# Substitutions in a minibinder against an NTF2-related export protein

The binder covered a mixed surface on the NTF2-related export protein from the melanogaster group of fruit flies: a hydrophobic patch, a polar helix beside it, and loops bearing charged residues. The starting design, an 81-residue minibinder, met this surface with its first two helices. All structures and outcomes here were computed by a predictive model rather than measured, and real binding may differ.

Target sequence: MESAIKMNQNFESIGKTFVGQYYTRFDDPAKQNTLEELYSDTESLMTFDGHQILGGKKILEKIKSLQFKKINREISSVDSQPSLDGAVMVHVVGRLQCDKNPSIAFSQVFLLKPSKNTFYVVHDIFRIVPQSRD

Starting binder sequence: MSEQERKKELMREVAEDLTPLVVKVVRKIREGDDGEDLFKDIDNLQFRMKIFLYSLKRMLPEEEAKEILKFLREEVEKRLQ

Each trial made substitutions in the working design, the best binder up to that point, and was compared with it.

## 1. Lys40Leu

Lys40, on the binder's second helix, formed a salt bridge with target Glu61. With Lys40Leu, predicted binding was essentially unchanged, and lysine stayed. The leucine only grazed target Ser65, which suggested that the salt bridge was dispensable.

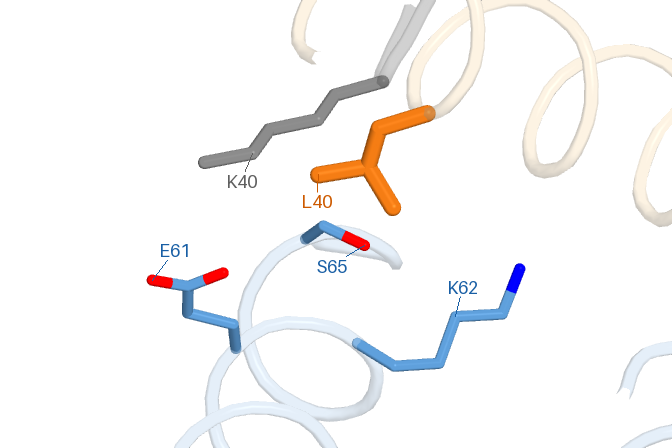
Lys40Leu near target Glu61, Lys62 and Ser65, with the old side chain in gray, the new one in orange and target residues in blue. Throughout, dashed lines are the polar contacts of just the one model drawn; the description keeps to bonds found in a majority of the models.

## 2. Arg48Leu and Lys50Met

On the same helix, binder Arg48 hydrogen-bonded to the target backbone at Leu66 and Gln67, lay against Phe68 and paired with Asp99. Binder Lys50 formed a salt bridge with target Asp49, close to the like charge of Arg127. Arg48Leu with Lys50Met made a far poorer predicted binder that could not be placed reliably. Neither hydrophobic replacement could supply those polar bonds, but their effects were not separable.

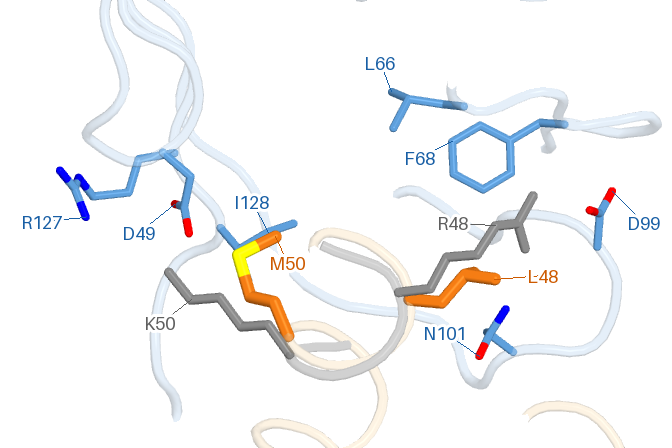
Arg48Leu and Lys50Met with target Asp49, Leu66, Phe68, Asp99 and Arg127.

## 3. Val14Tyr and Arg58Lys

Val14, on the binder's first helix, rested against target Lys100 and Asn101. Binder Arg58 lay near target Arg95 and bonded to Asp134 and the Ser103 backbone. Together, Val14Tyr and Arg58Lys gave a much poorer predicted binder, with no dependable docked position. Tyrosine may have crowded the loop, or the shorter lysine may have missed arginine's partners.

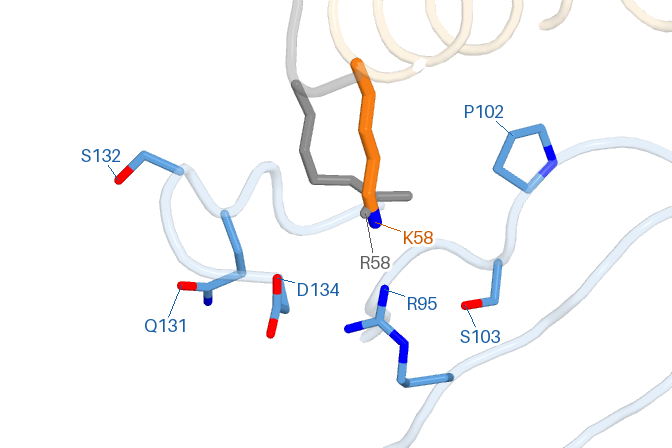
Arg58Lys with target Arg95, Ser103 and Asp134.

## 4. Leu10Ser, Phe47Glu and Tyr54Arg

Binder Leu10 touched target Pro102, while binder Phe47 sat among target Phe48, Asp49, Leu66, Phe68, Phe126 and Ile128. Binder Tyr54 covered target Ile104, Ile128 and Pro130. The triple variant was a far poorer predicted binder, and its placement was uncertain. Putting charges against hydrophobic surface was a likely cost, though no substitution could be singled out.

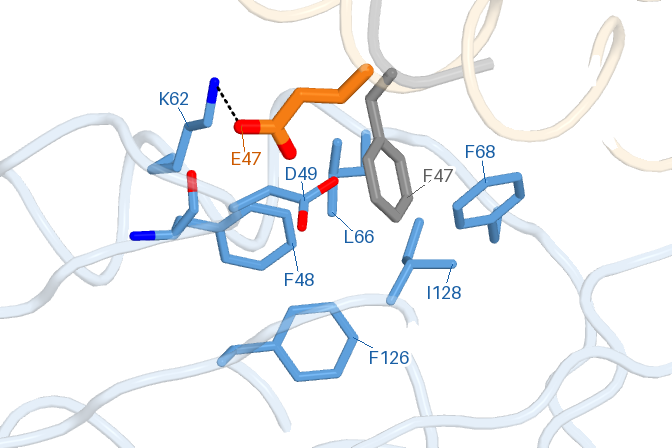
Phe47Glu with target Phe48, Leu66, Phe68, Phe126 and Ile128.

## 5. Arg48Tyr and Met59Gln

These substitutions replaced binder Arg48, which bonded to the target's Leu66–Gln67 backbone and Asp99, and binder Met59, which touched target Pro102. The result was a much poorer predicted binder without a trustworthy complex. Tyrosine lacks arginine's charge and multiple hydrogen-bond donors, but losing methionine's nonpolar contact may also have mattered.

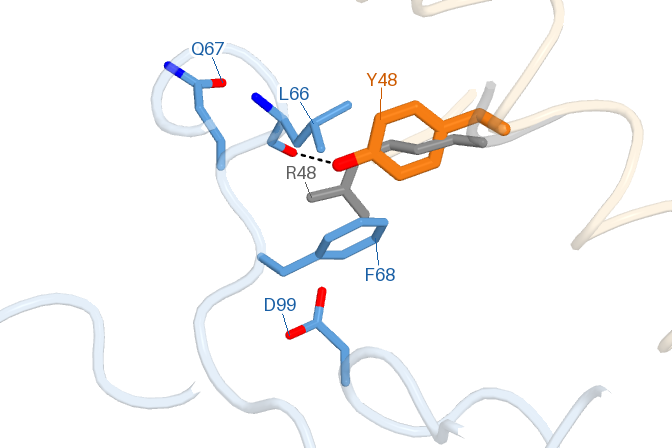
Arg48Tyr with target Leu66, Gln67, Phe68 and Asp99.

## 6. Phe47Val

Phe47Val shrank the binder side chain that occupied the target's hydrophobic patch. The variant was a comparable predicted binder and was not retained. Valine still reached target Phe48, Leu66 and Phe68, while binder Ile51 gained contact with target Phe68, Ile104 and Ile128. That neighboring packing probably compensated for the missing ring.

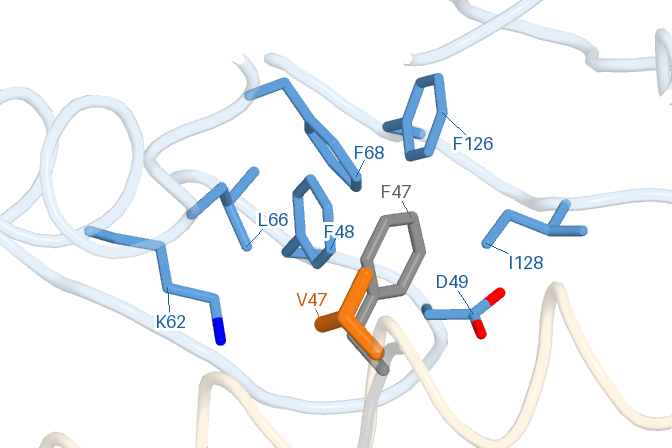
Phe47Val with target Phe48, Leu66, Phe68, Phe126 and Ile128.

## 7. Leu21Phe

Leu21, on the binder's first helix, had no consistent contact with the target. Leu21Phe produced a better predicted binder, which became the working design. The larger ring just reached target Gln67, a touch too light to explain the gain with certainty.

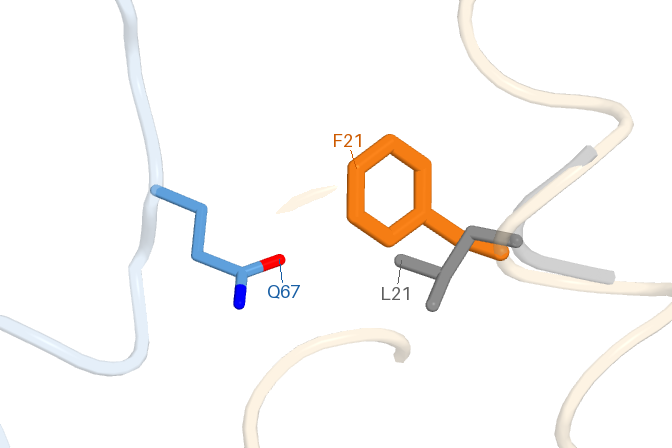
Leu21Phe beside target Gln67.

## 8. Gln46Met, Arg48Ser and Lys50Glu

Binder Gln46 hydrogen-bonded to target His51, binder Arg48 to the target's Leu66–Gln67 backbone, and binder Lys50 paired with target Asp49. Replacing all three left a far poorer predicted binder whose position was unresolved. Serine was probably too short to reach the backbone and glutamate could have repelled Asp49, but the individual costs remained unknown.

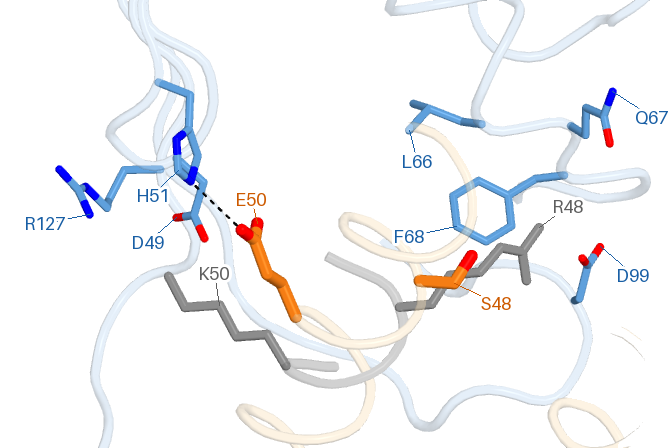
Arg48Ser and Lys50Glu with target Asp49, His51, Leu66, Gln67 and Arg127.

## 9. Leu10Gln

Binder Leu10 lay against target Pro102. Leu10Gln yielded neither a better nor a poorer predicted binder, so the working design stood. Glutamine kept that contact and hydrogen-bonded to the target's Lys100 backbone. Elsewhere, binder Arg48 regained its bridge to target Asp99, and binder Phe47 lost touch with target Asp49. The new bonds may have done little more than replace bonds to water.

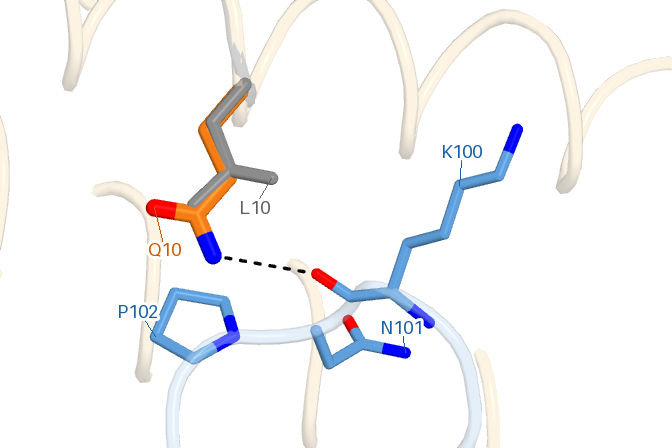
Leu10Gln with target Lys100, Asn101 and Pro102.

## 10. Asp17Tyr and Phe47Asn

Binder Asp17 formed a salt bridge with target Lys100, and binder Phe47 filled the hydrophobic patch. A much poorer predicted binder resulted from Asp17Tyr with Phe47Asn, and no reliable arrangement emerged. Asparagine's polar amide plausibly suited the patch less than valine had, although the tyrosine could have contributed.

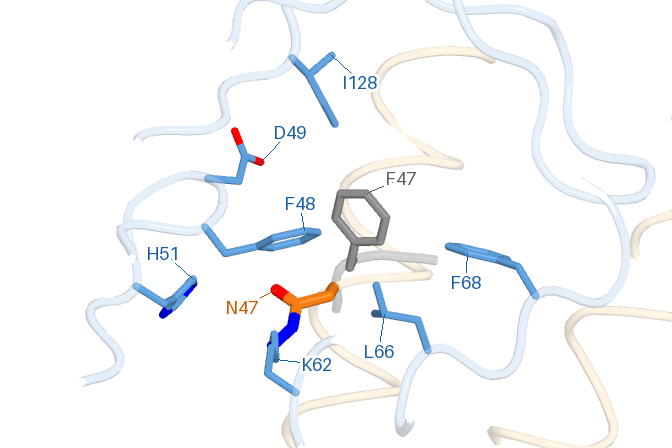
Phe47Asn with target Phe48, Leu66, Phe68 and Ile128.

## 11. Leu10Gln and Asp34Glu

Binder Leu10 touched target Pro102, whereas Asp34, in a binder loop, had no lasting target contact. This pair of substitutions gave an equivalent predicted binder and was not kept. Gln10 again bonded to the target's Lys100 backbone, and binder Glu34 remained out of contact, consistent with its having little effect.

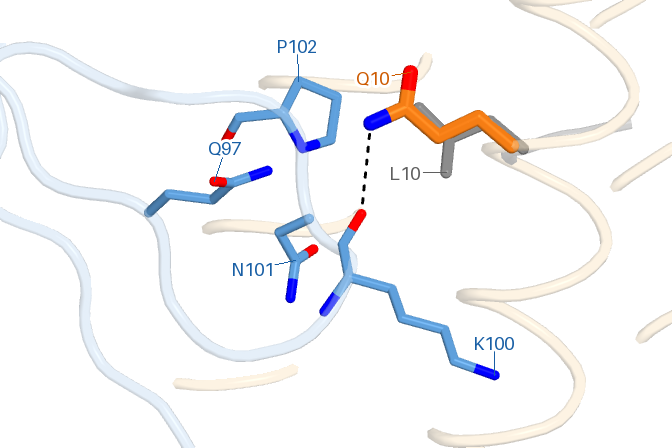
Leu10Gln with target Gln97, Lys100, Asn101 and Pro102.

## 12. Phe47Lys

Phe47Lys alone replaced the binder ring that lay among target Phe48, Leu66, Phe68 and Ile128. It made a far poorer predicted binder, with no credible placement. Given that valine had been tolerated, the likely problem was burying a charge in a nonpolar site.

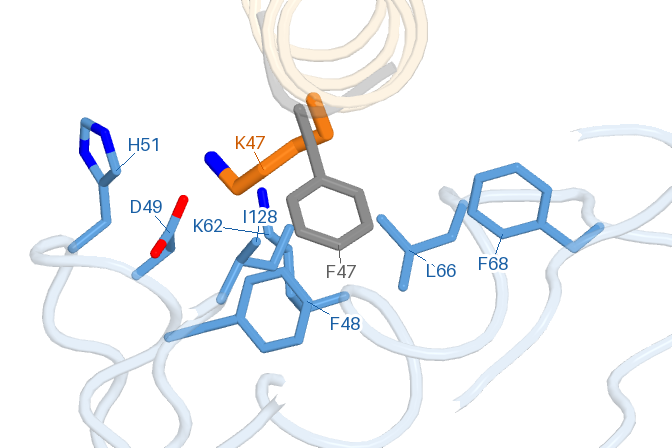
Phe47Lys with target Phe48, Asp49, Leu66, Phe68 and Ile128.

## 13. Ser55Gly

Ser55, on the binder's second helix, sat against target Pro102. The Ser55Gly variant was a better predicted binder and was carried forward. Glycine only brushed the proline. Binder Glu13 took over the bridge to target Lys100 from Asp17, while binder Leu10 and Lys50 lost their packing against target Pro102 and Asp49, respectively. Removing the side chain may have let the helices settle differently, but the contacts did not clearly explain the gain.

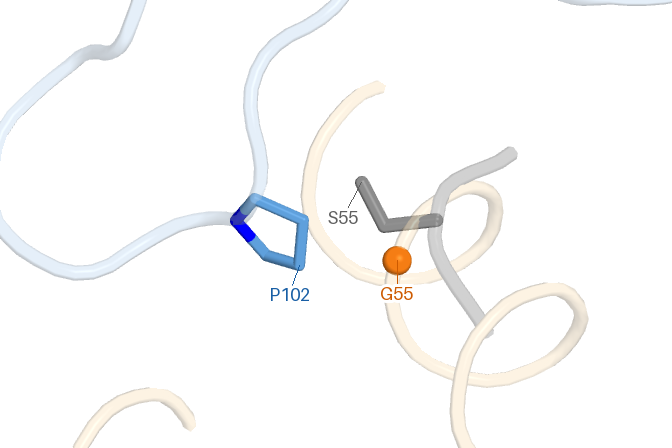
Ser55Gly beside target Pro102.

## 14. Phe21Leu

Binder Phe21 now rested against target Gln67, and Phe21Leu restored the original residue. The reversion was a much poorer predicted binder, so phenylalanine stayed. Leucine again made no sustained target contact. Together with trial 7, this suggested that the ring's reach mattered, perhaps along with its packing within the binder.

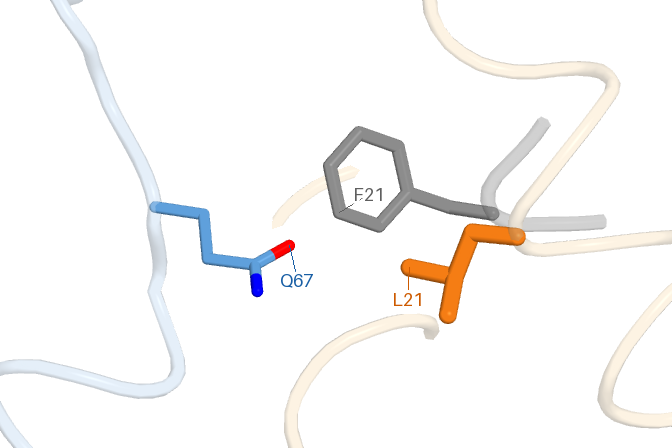
Phe21Leu beside target Gln67.

## 15. Leu10Gln, Asp43Glu and Ile51Leu

Binder Leu10 now only skimmed target Lys100, binder Asp43 lightly touched target His51 and Lys62, and binder Ile51 contacted target Asn101. The three substitutions gave a better predicted binder, and all were retained.

Gln10 bonded to the target's Lys100 backbone, Glu43 lay against target His51, and Leu51 reached target Phe68, Cys98 and Ile104 as well as Asn101. Binder Asn44 gained hydrogen bonds to target Lys62 and Ser65, although binder Met11 left target Pro102 and binder Asp17 approached the like charge of target Asp99. Fuller hydrophobic packing was a plausible cause, but the leucine was never tested alone.

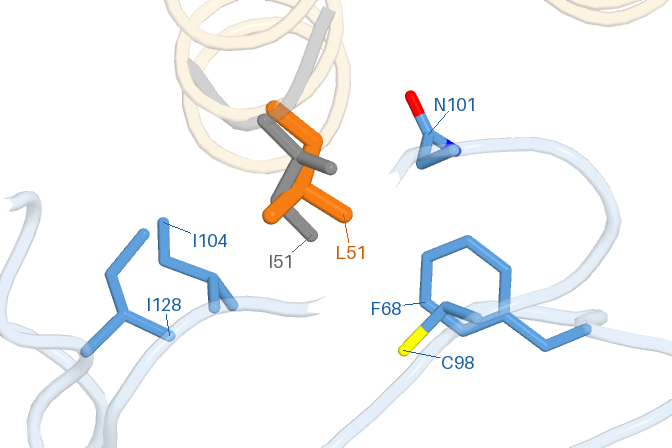
Ile51Leu with target Phe68, Cys98, Asn101, Ile104 and Ile128.

## 16. Arg58Asn

By this stage, binder Arg58 had lost its earlier bonds and merely lay near the positive charge of target Arg95. With Arg58Asn, the design was about as good a predicted binder as before, and arginine stayed. Asparagine made faint contact with target Gln131, and relieving the possible repulsion apparently mattered little.

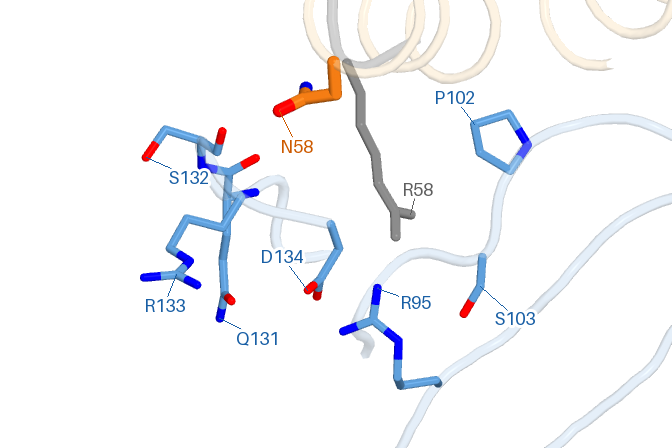
Arg58Asn with target Arg95, Gln131 and Asp134.

## 17. Lys40Leu and Gln46Arg

Binder Lys40 paired with target Glu61, and binder Gln46 hydrogen-bonded to target His51. Combining Lys40Leu with Gln46Arg produced a better predicted binder, the new working design. Leu40 now lay along target Glu61, Lys62 and Ser65, while Arg46 had no regular target contact. Binder Glu36 gained a salt bridge with target Lys58, and binder Asp37 came near the like charge of target Glu61. Closer packing along the target helix may have helped, but Lys40Leu had been neutral in trial 1, so the gain could reflect Arg46 or the intervening substitutions.

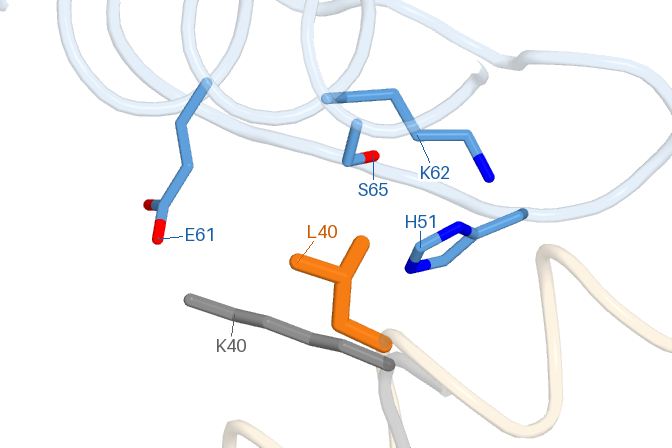
Lys40Leu with target His51, Glu61, Lys62 and Ser65.

## 18. Glu13Gln, Glu36Asp and Asn44Phe

Binder Glu13 and Glu36 formed salt bridges with target Lys100 and Lys58, respectively, and binder Asn44 hydrogen-bonded to target Lys62 and Ser65. This variant was a far poorer predicted binder and was discarded. Both bridges disappeared, and Phe44 touched Lys62 and Ser65 without hydrogen bonding. Binder Leu40 lost contact with target Glu61 and Lys62, though binder Arg46 gained a bond to target His51. The combined loss of polar bonds probably outweighed the new contacts.

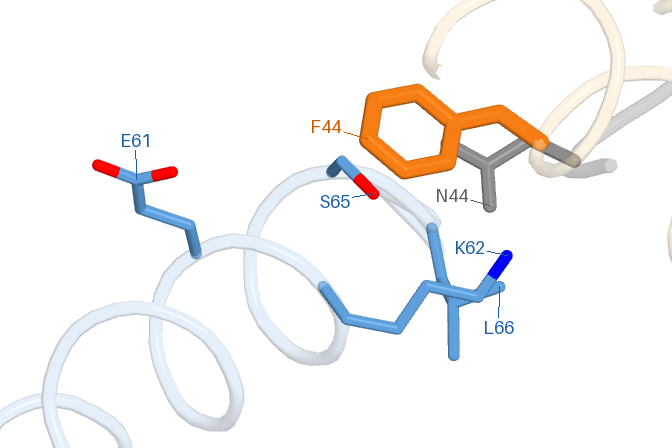
Asn44Phe with target Glu61, Lys62, Ser65 and Leu66.

## The final design and the target's preferences

The best design came from trial 17 and carried Leu10Gln, Leu21Phe, Lys40Leu, Asp43Glu, Gln46Arg, Ile51Leu and Ser55Gly. It was a far better predicted binder than the starting design, with a confidently modelled interface.

Final binder sequence: MSEQERKKEQMREVAEDLTPFVVKVVRKIREGDDGEDLFLDIENLRFRMKLFLYGLKRMLPEEEAKEILKFLREEVEKRLQ

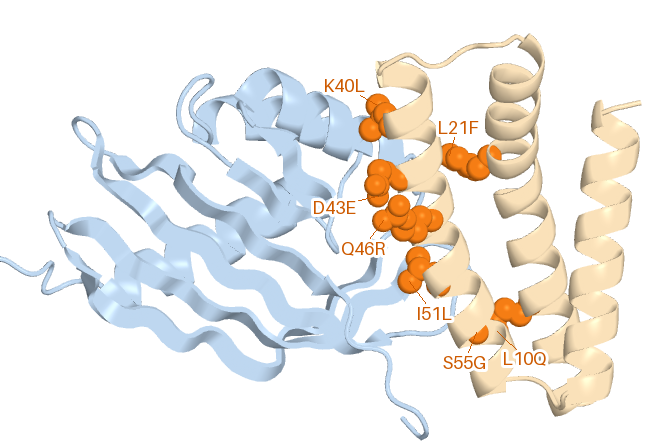
The final complex, with the target in pale blue, the binder in pale orange and side chains that differ from the start as orange spheres.

The predictions favored a hydrophobic center: phenylalanine or valine at binder position 47, with Leu51 and Tyr54 covering the adjoining target surface around Phe68 and Ile104. Single substitutions supported phenylalanine at binder position 21, beside target Gln67, and glycine at position 55, facing target Pro102. Binder positions 10 and 58 tolerated neutral polar residues.

Around that center, the predictions favored polar partners, on evidence from combined substitutions only. Binder Arg48 served the target's Leu66–Gln67 backbone, and binder Asn44 bonded to target Lys62 and Ser65. Binder Lys50, Glu13 and Glu36 paired with target Asp49, Lys100 and Lys58, respectively. The changes to avoid, by these predictions, were a charged or polar residue at binder position 47, leucine in place of the ring at position 21, and combinations that stripped away the surrounding hydrogen bonds and salt bridges.